Designing a minibinder for a bacterial ASCH domain-containing protein

Target sequence: MKRIQFVSDPLVEQIIEGKKTASVAKVGEVEHDEDEYNSALVVGEYYAVYDSQFIHKCTIRIAAMELCRWNAIPERLWRGETNASAEEFKQDHLDYFHNPPEDFEFIAYYFELTEIVNSACVGYSNLT

Starting binder sequence: MKLNASPEELRELFRELDDALAEIAKTKPGETVPLALFDKFMDIVERLRVGLGISEDEFFEIVRKRFREKQAQ

A model of the two together, with the target as the first chain:
């Protein structure tokens, strides 16, 4: 199974709550090779989602991807990122994309939650 | 227990693990770890856990300890 790690635990909780259904990836030179890109983010494949502490919290399936431009943020994308507008999405991602120009291109990927891992039960032995 | 890799091989793999953890620690809040970096990291984890003859879960406790030590620096 492929794997994704989010360094912000609230984002993983948003996925588990069914609120976060989209995320972004950079098209940059690390991901521009189509063979390497296809091995990393592939529509129809399942990804184990890890939190900042390397704990597998949930599993997602990538349902779709699209190439986006900074000046045309899709409604599906900013809603899936739990934003209230394209402007809020852009403010939240300025640092991630290093203050991109209006024609900057990036990848949106859309996913559905397929499994919640019950790792929050690590303290059950203490209840007996 | 019995090792499934040479001591030199394990030392090199632990060096690679620590380098990968240091790179992962550079990832900013609100971002994912670069997929290629995390994939390489998981390959190092698999090689180390096999070389040490322990389960993935047992080795992840070691990973978390080493990662927290790097974040404290």
């Amino acid at each position: 199974m492929k794997r994704i790690q989010f360094v912000s635990d609230p984002l993983v909780e948003q996925i588990i709550e069914g609120k976060k259904t989209a995320s972004v990836a950079k098209v940059g030179e690390v991901e521009h090779d189509e063979d390497e890109y296809n091995s990393a983010l592939v529509v129809g494949e399942y990804y184990a989602v890890y939190d900042s502490q390397f704990i597998h919290k949930c599993t997602i399936r990538i349902a779709a991807m699209e190439l986006c431009r900074w000046n045309a943020i899709p409604e599906r994308l900013w809603r899936g990122e739990t934003n209230a507008s394209a402007e809020e999405f852009k403010q939240d991602h300025l640092d991630y994309f290093h203050n991109p120009p209006e024609d900057f291109e990036f990848i949106a990927y859309y996913f559905e939650l397929t499994e919640i891992v019950n790792s929050a039960c690590v303290g059950y032995s203490n209840l007996t | 227990m019995k090792l499934n890799a040479s001591p030199e091989e394990l030392r090199e793999l632990f060096r690679e693990l620590d380098d990968a953890l240091a790179e992962i620690a550079k990832t900013k809040p609100g971002e994912t770890v670069p997929l290629a970096l995390f994939d390489k990291f998981m390959d190092i984890v698999e090689r180390l856990r096999v070389g040490l003859g322990i389960s993935e879960d047992e080795f992840f406790e070691i990973v978390r300890k080493r990662f927290r030590e790097k974040q404290a620096q």

All structures here are modeled, so every effect on binding is a prediction and none is a measurement.

1. Would a binder carrying F41->S/F67->L/R68->L be predicted to beat the starting sequence? Probably not; it would fall far short. In the parent sequence, binder F41 (helix 2) and F67 (helix 3) both rest against target F54. Serine keeps its contact, but L67 only grazes F54, and L68 loses arginine's faint touch on target Q53. Less aromatic cover for F54 is a plausible cause.

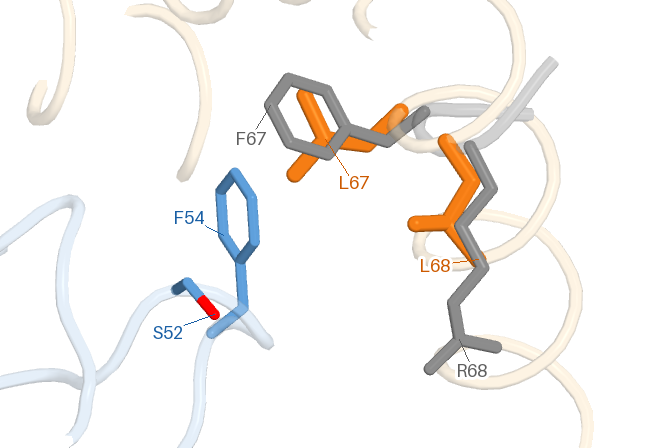
F67->L/R68->L near target S52 and F54, with the old binder laid onto the new pose, old side chains gray, new ones orange and target residues blue. Dashes in these pictures mark polar contacts in a single prediction; the text goes by what most predictions agree on, which may be fewer bonds.

2. Does G30->Q/F38->I/Q71->H weaken the modeled interaction? Yes, it does. Binder F38, on helix 2, spans target R3, Q5, Y50 and F54, whereas the shorter isoleucine reaches only R3 and I4. Q30 skims target D92, its loop neighbor E31 loses a backbone hydrogen bond to target V7, and H71 makes no lasting contact. Either the missing ring or the disturbed loop could be responsible.

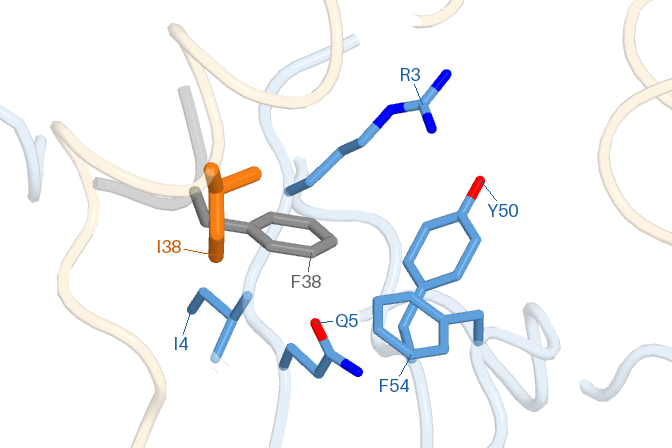
F38->I beside target R3, I4, Q5, Y50 and F54.

3. Which direction does predicted affinity move with M1->G/K40->R? Upward. Neither the binder's first residue nor position 40 on helix 2 touches the target steadily before or after, so the contacts do not explain the gain. This candidate becomes the parent sequence.

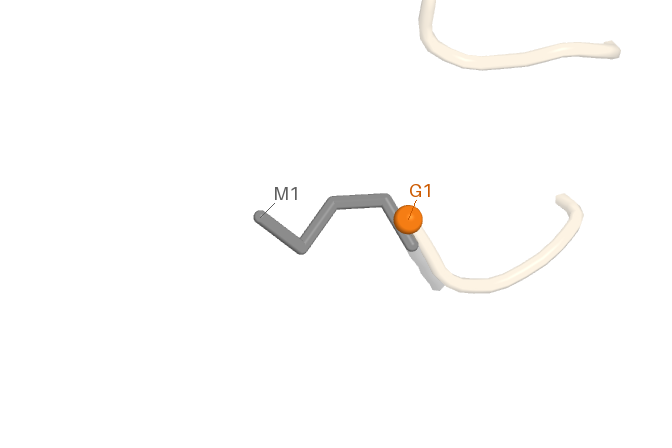
M1->G, with no target residue close enough to draw.

4. Is T27->Y/D39->A harmful or helpful to predicted binding? Harmful, apparently. Binder T27, in the loop, sits against target V7, which the bulkier tyrosine only brushes. On helix 2, A39 trades aspartate's faint contacts for packing against target Y37, joined by binder R40 and D43. The looser loop fit may outweigh that addition.

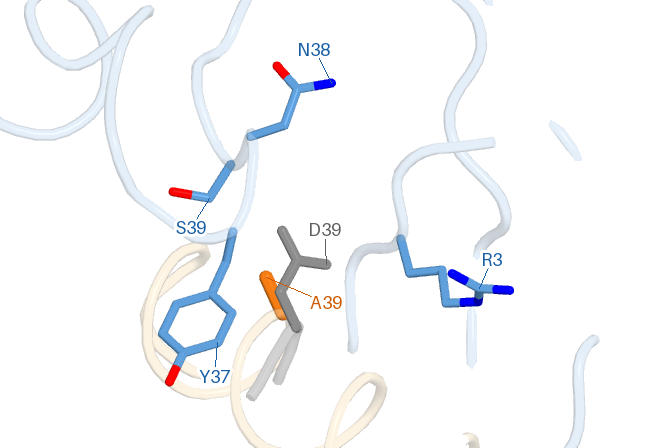
D39->A with target R3, Y37, N38 and S39.

5. If T27->I/V33->Y were built, would we expect it to outperform the parent sequence? Probably not, by a wide margin. The candidate has no reliable bound arrangement. Previously, binder T27 touched target V7, while binder V33 lay against target Q5 and paired with its backbone. Larger side chains may crowd this closely fitted loop.

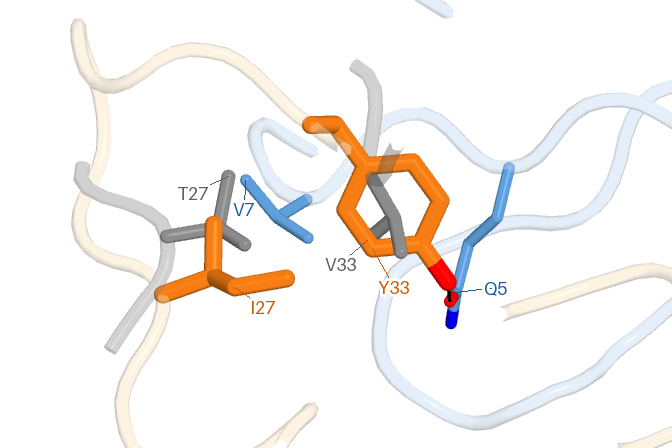
V33->Y and T27->I near target Q5 and V7.

6. Does F60->S/F67->W loosen the predicted hold on the target? Yes, greatly. Both phenylalanines on binder helix 3 press against target F54. Tryptophan preserves its contact and adds a hydrogen bond to the backbone of target S52, but the small, polar S60 loses touch. The new bond seems poor compensation for lost hydrophobic packing.

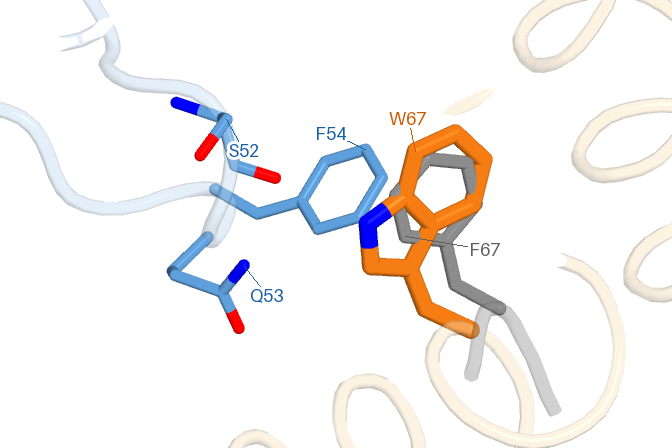
F67->W beside target S52, Q53 and F54.

7. Where does computed affinity go with L21->F/I24->R/F67->M? Downward. All these binder positions, on helices 1 and 3, still contact target F54, and R24 adds hydrogen bonds to target Q5 and the S52 backbone. The contacts offer no clear explanation, though placing a charge beside an aromatic patch or reshaping the pocket could be costly.

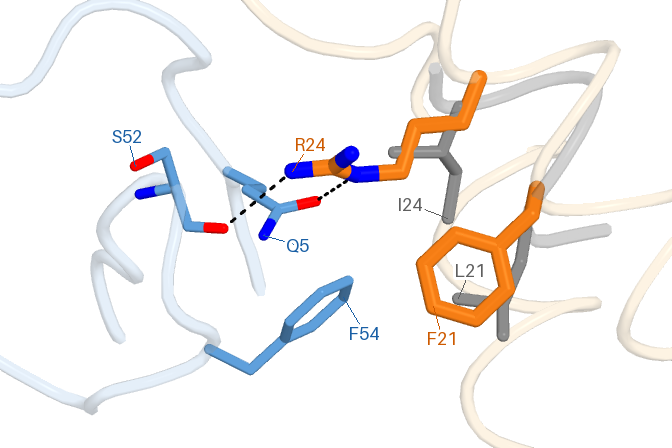
I24->R and L21->F with target Q5, S52 and F54.

8. Does G30->A/L35->P/D39->A help or harm modeled binding? It appears to help. Proline, which suits the start of a helix, keeps binder position 35 against target L41 while exchanging target S39 for E29. A39 meets target Y37, and A30 lightly touches target L11, D92, H93 and Y96. Binder K28 now lies against target D95 and Y96, and binder E31 against target S23. The loop may be better seated, although no single mutation can take the credit. All three carry forward.

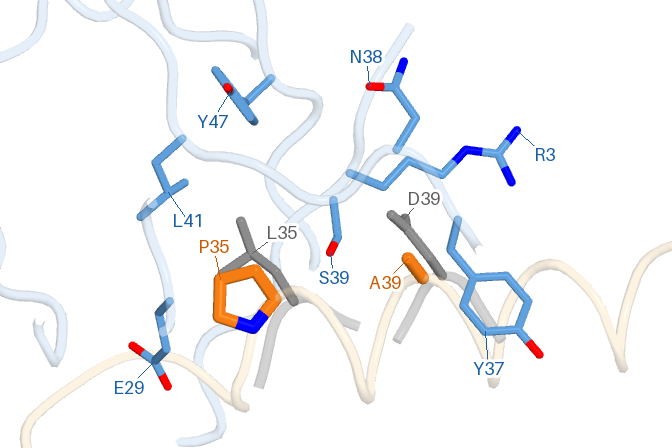
L35->P and D39->A among target R3, E29, Y37, N38, S39, L41 and Y47.

9. Would E56->S/D57->E/K65->A be expected to bind better than the parent sequence? Most likely, yes. On binder helix 3, S56 gives up glutamate's salt bridge to target R3, while positions 57 and 65 have no steady contact in either form. The bridge seems dispensable, but the contacts leave the improvement unexplained. This is the new parent sequence.

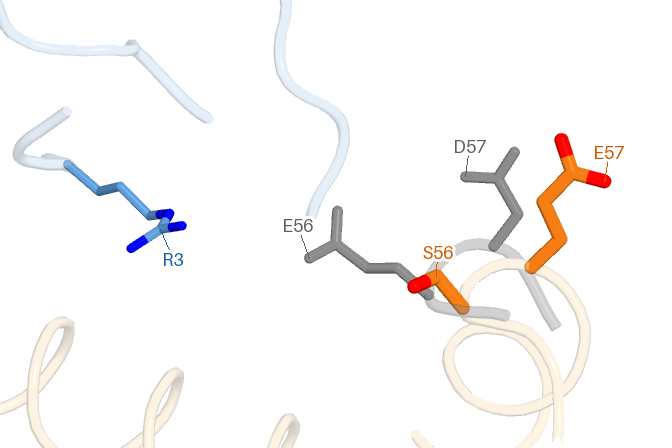
E56->S and D57->E, shown with target R3.

10. Does L3->P/I24->M/T27->Y weaken predicted binding? Yes, sharply. Binder M24 leans on target F54 more firmly than isoleucine did, but binder L21 loses that contact. Y27 again only skims target V7, and binder K28 and E31 lose their contact with target D95 and hydrogen bond to target S23, respectively. Position 3 stays off the interface, so the trouble may lie in the pocket and loop.

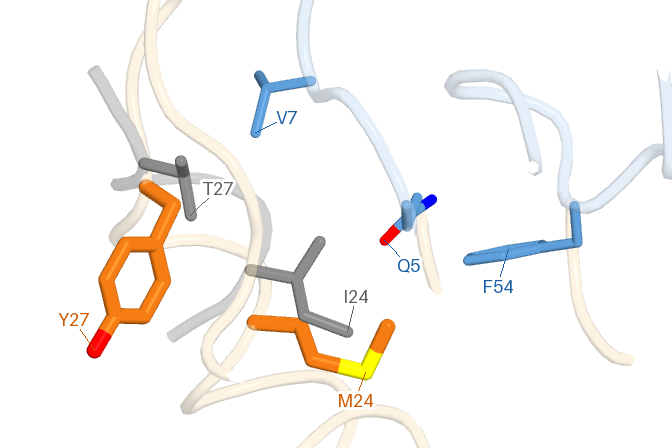
I24->M and T27->Y near target Q5, V7 and F54.

11. Which way does L3->P/T27->Y/F41->V send the modeled affinity? Far downward. Binder Y27 lies against target Y96 in place of V7, and binder E31 no longer packs against target S23. Valine at 41 scarcely reaches target F54, while P3 again makes no steady contact. As with serine, a smaller residue at 41 probably leaves the pocket underfilled.

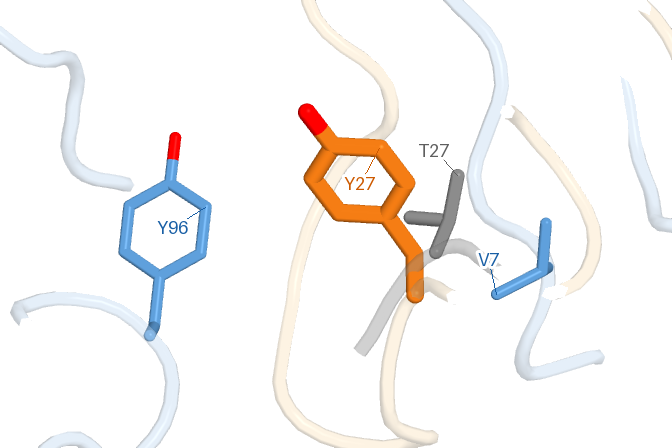
T27->Y with target V7 and Y96.

12. Is E16->R/I24->M/F41->V predicted to be harmful or helpful? Harmful, it seems. Binder R16, on helix 1, gains only a glancing touch on target Y37. M24 settles against target F54, but V41 hardly meets it and binder L21 lets go. Methionine apparently cannot make up for the thinner packing elsewhere around that ring.

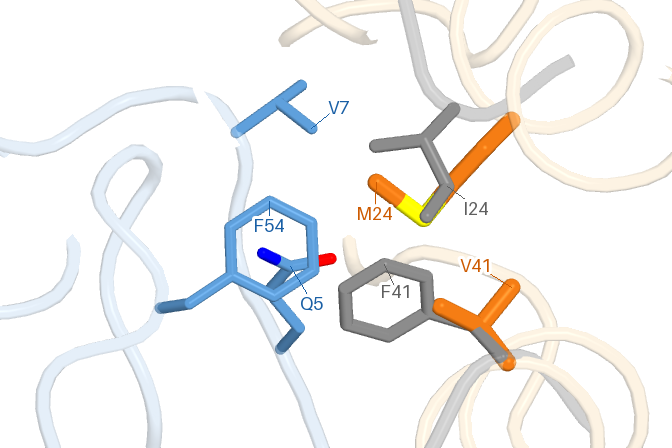
I24->M and F41->V beside target Q5, V7 and F54.

13. Would L21->F/K28->R/A39->I outdo the parent sequence in predicted binding? Probably not; it would trail badly, and no dependable pose emerges. In the parent sequence, binder L21 meets target F54, K28 meets target D95 and Y96, and A39 meets target Y37. Each replacement is larger, so crowding is possible, but its location is unknown.

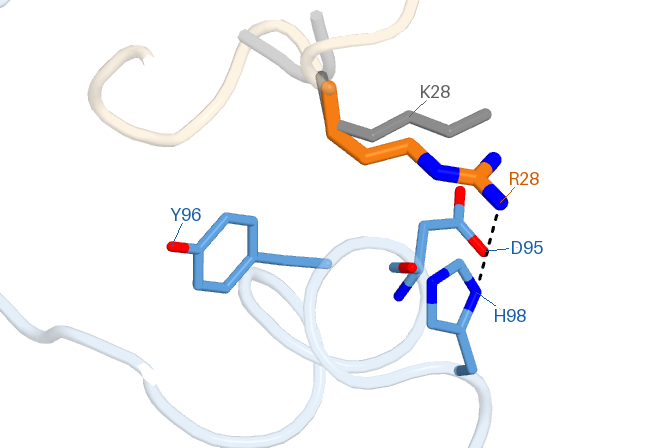
K28->R near target D95, Y96 and H98.

14. Does K28->R/F38->M/A39->F weaken the computed interaction? Yes, severely, and again the binder's placement is uncertain. The candidate removes the binder's F38 ring from target R3, I4, Q5, Y50 and F54, and puts a bulky ring where alanine faced target Y37. It shares R28 and an enlarged residue 39 with the previous candidate, making both suspects.

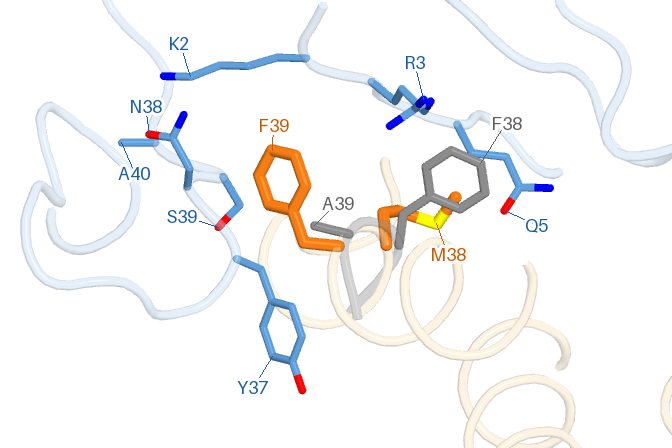
F38->M/A39->F, laid onto the earlier design's pose, with target K2, R3, Q5, Y37, N38, S39 and A40.

15. In which direction does K2->E/I24->M shift expected affinity? Downward. Binder position 2 has no steady target contact with either charge. M24 rests on target F54, as binder R64 now does, while binder L21 loses its hold there. That exchange accompanies every M24 candidate, suggesting that methionine displaces a useful neighbor.

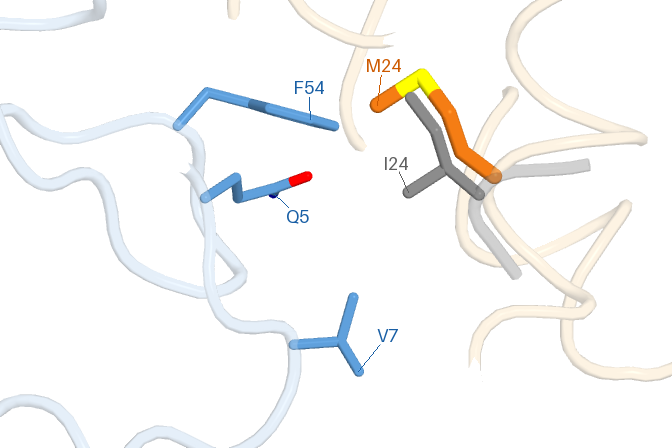
I24->M beside target Q5, V7 and F54.

16. Is I24->H/E31->S/F67->V helpful or harmful in the prediction? Very harmful, apparently. Binder E31 hydrogen-bonds to target S23, H93 and the V24 backbone, and nestles against target Y96. The shorter serine keeps much of this but loses H93. Binder H24 bonds to target Q5, and V67 still touches target F54, but binder L21 does not. Both the loop and the pocket may suffer.

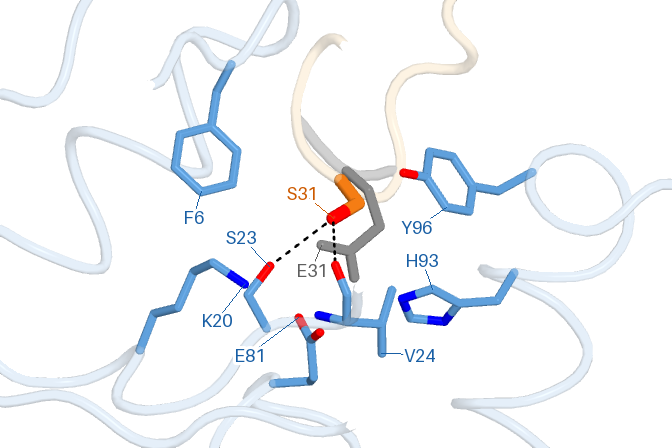
E31->S among target F6, K20, S23, V24, E81, H93 and Y96.

17. Would E31->R/R64->E/F67->Q be predicted to surpass the parent sequence? Probably not; it would fall well behind. Binder E31 sits near the like-charged target E81, so reversing its charge might look attractive. R31 does form a salt bridge with target D92, but it abandons the S23 and H93 bonds, and the whole pose shifts. Binder E64 moves from target Q53 to F54, I55 and H56, while Q67 leaves F54. The new contacts seem a poor replacement for the old fit.

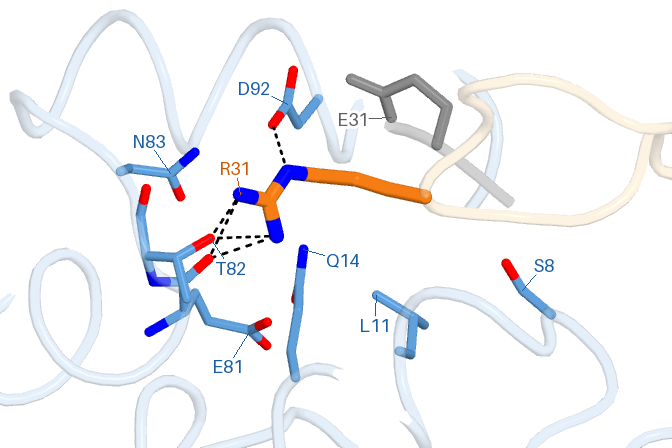
E31->R, with the old binder laid onto the new pose, near target S8, L11, Q14, E81, T82, N83 and D92.

The best design is candidate 9, which accumulates M1->G/G30->A/L35->P/D39->A/K40->R/E56->S/D57->E/K65->A. It is predicted to bind far better than the starting sequence, with a confidently modeled interface.

Final binder sequence: GKLNASPEELRELFRELDDALAEIAKTKPAETVPPALFARFMDIVERLRVGLGISSEEFFEIVRARFREKQAQ

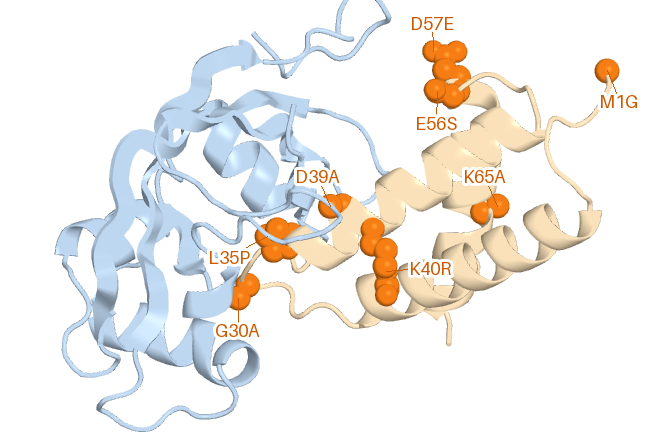
The final complex, with the target pale blue, the binder pale orange and side chains that differ from the start as orange spheres.

The predictions favor a hydrophobic pocket around target F54, built from binder L21, F38, F41, F60, V63 and F67, with isoleucine retained at 24. F38 also covers the target strand from R3 to Q5, and binder R64 bonds to the backbone of target Q53. In the binder's loop, they favor compact T27 against target V7, K28 against D95 and Y96, V33 paired with Q5, and E31 bonded to S23, V24 and H93. On helix 2, they favor proline at 35 by target L41 and a small alanine at 39 by target Y37.

They disfavor shrinking the pocket's phenylalanines, adding bulk at binder positions 27, 28, 33 or 39, and trading established packing for new hydrogen bonds or salt bridges. Because the mutations came in groups, each preference for a single position remains an inference.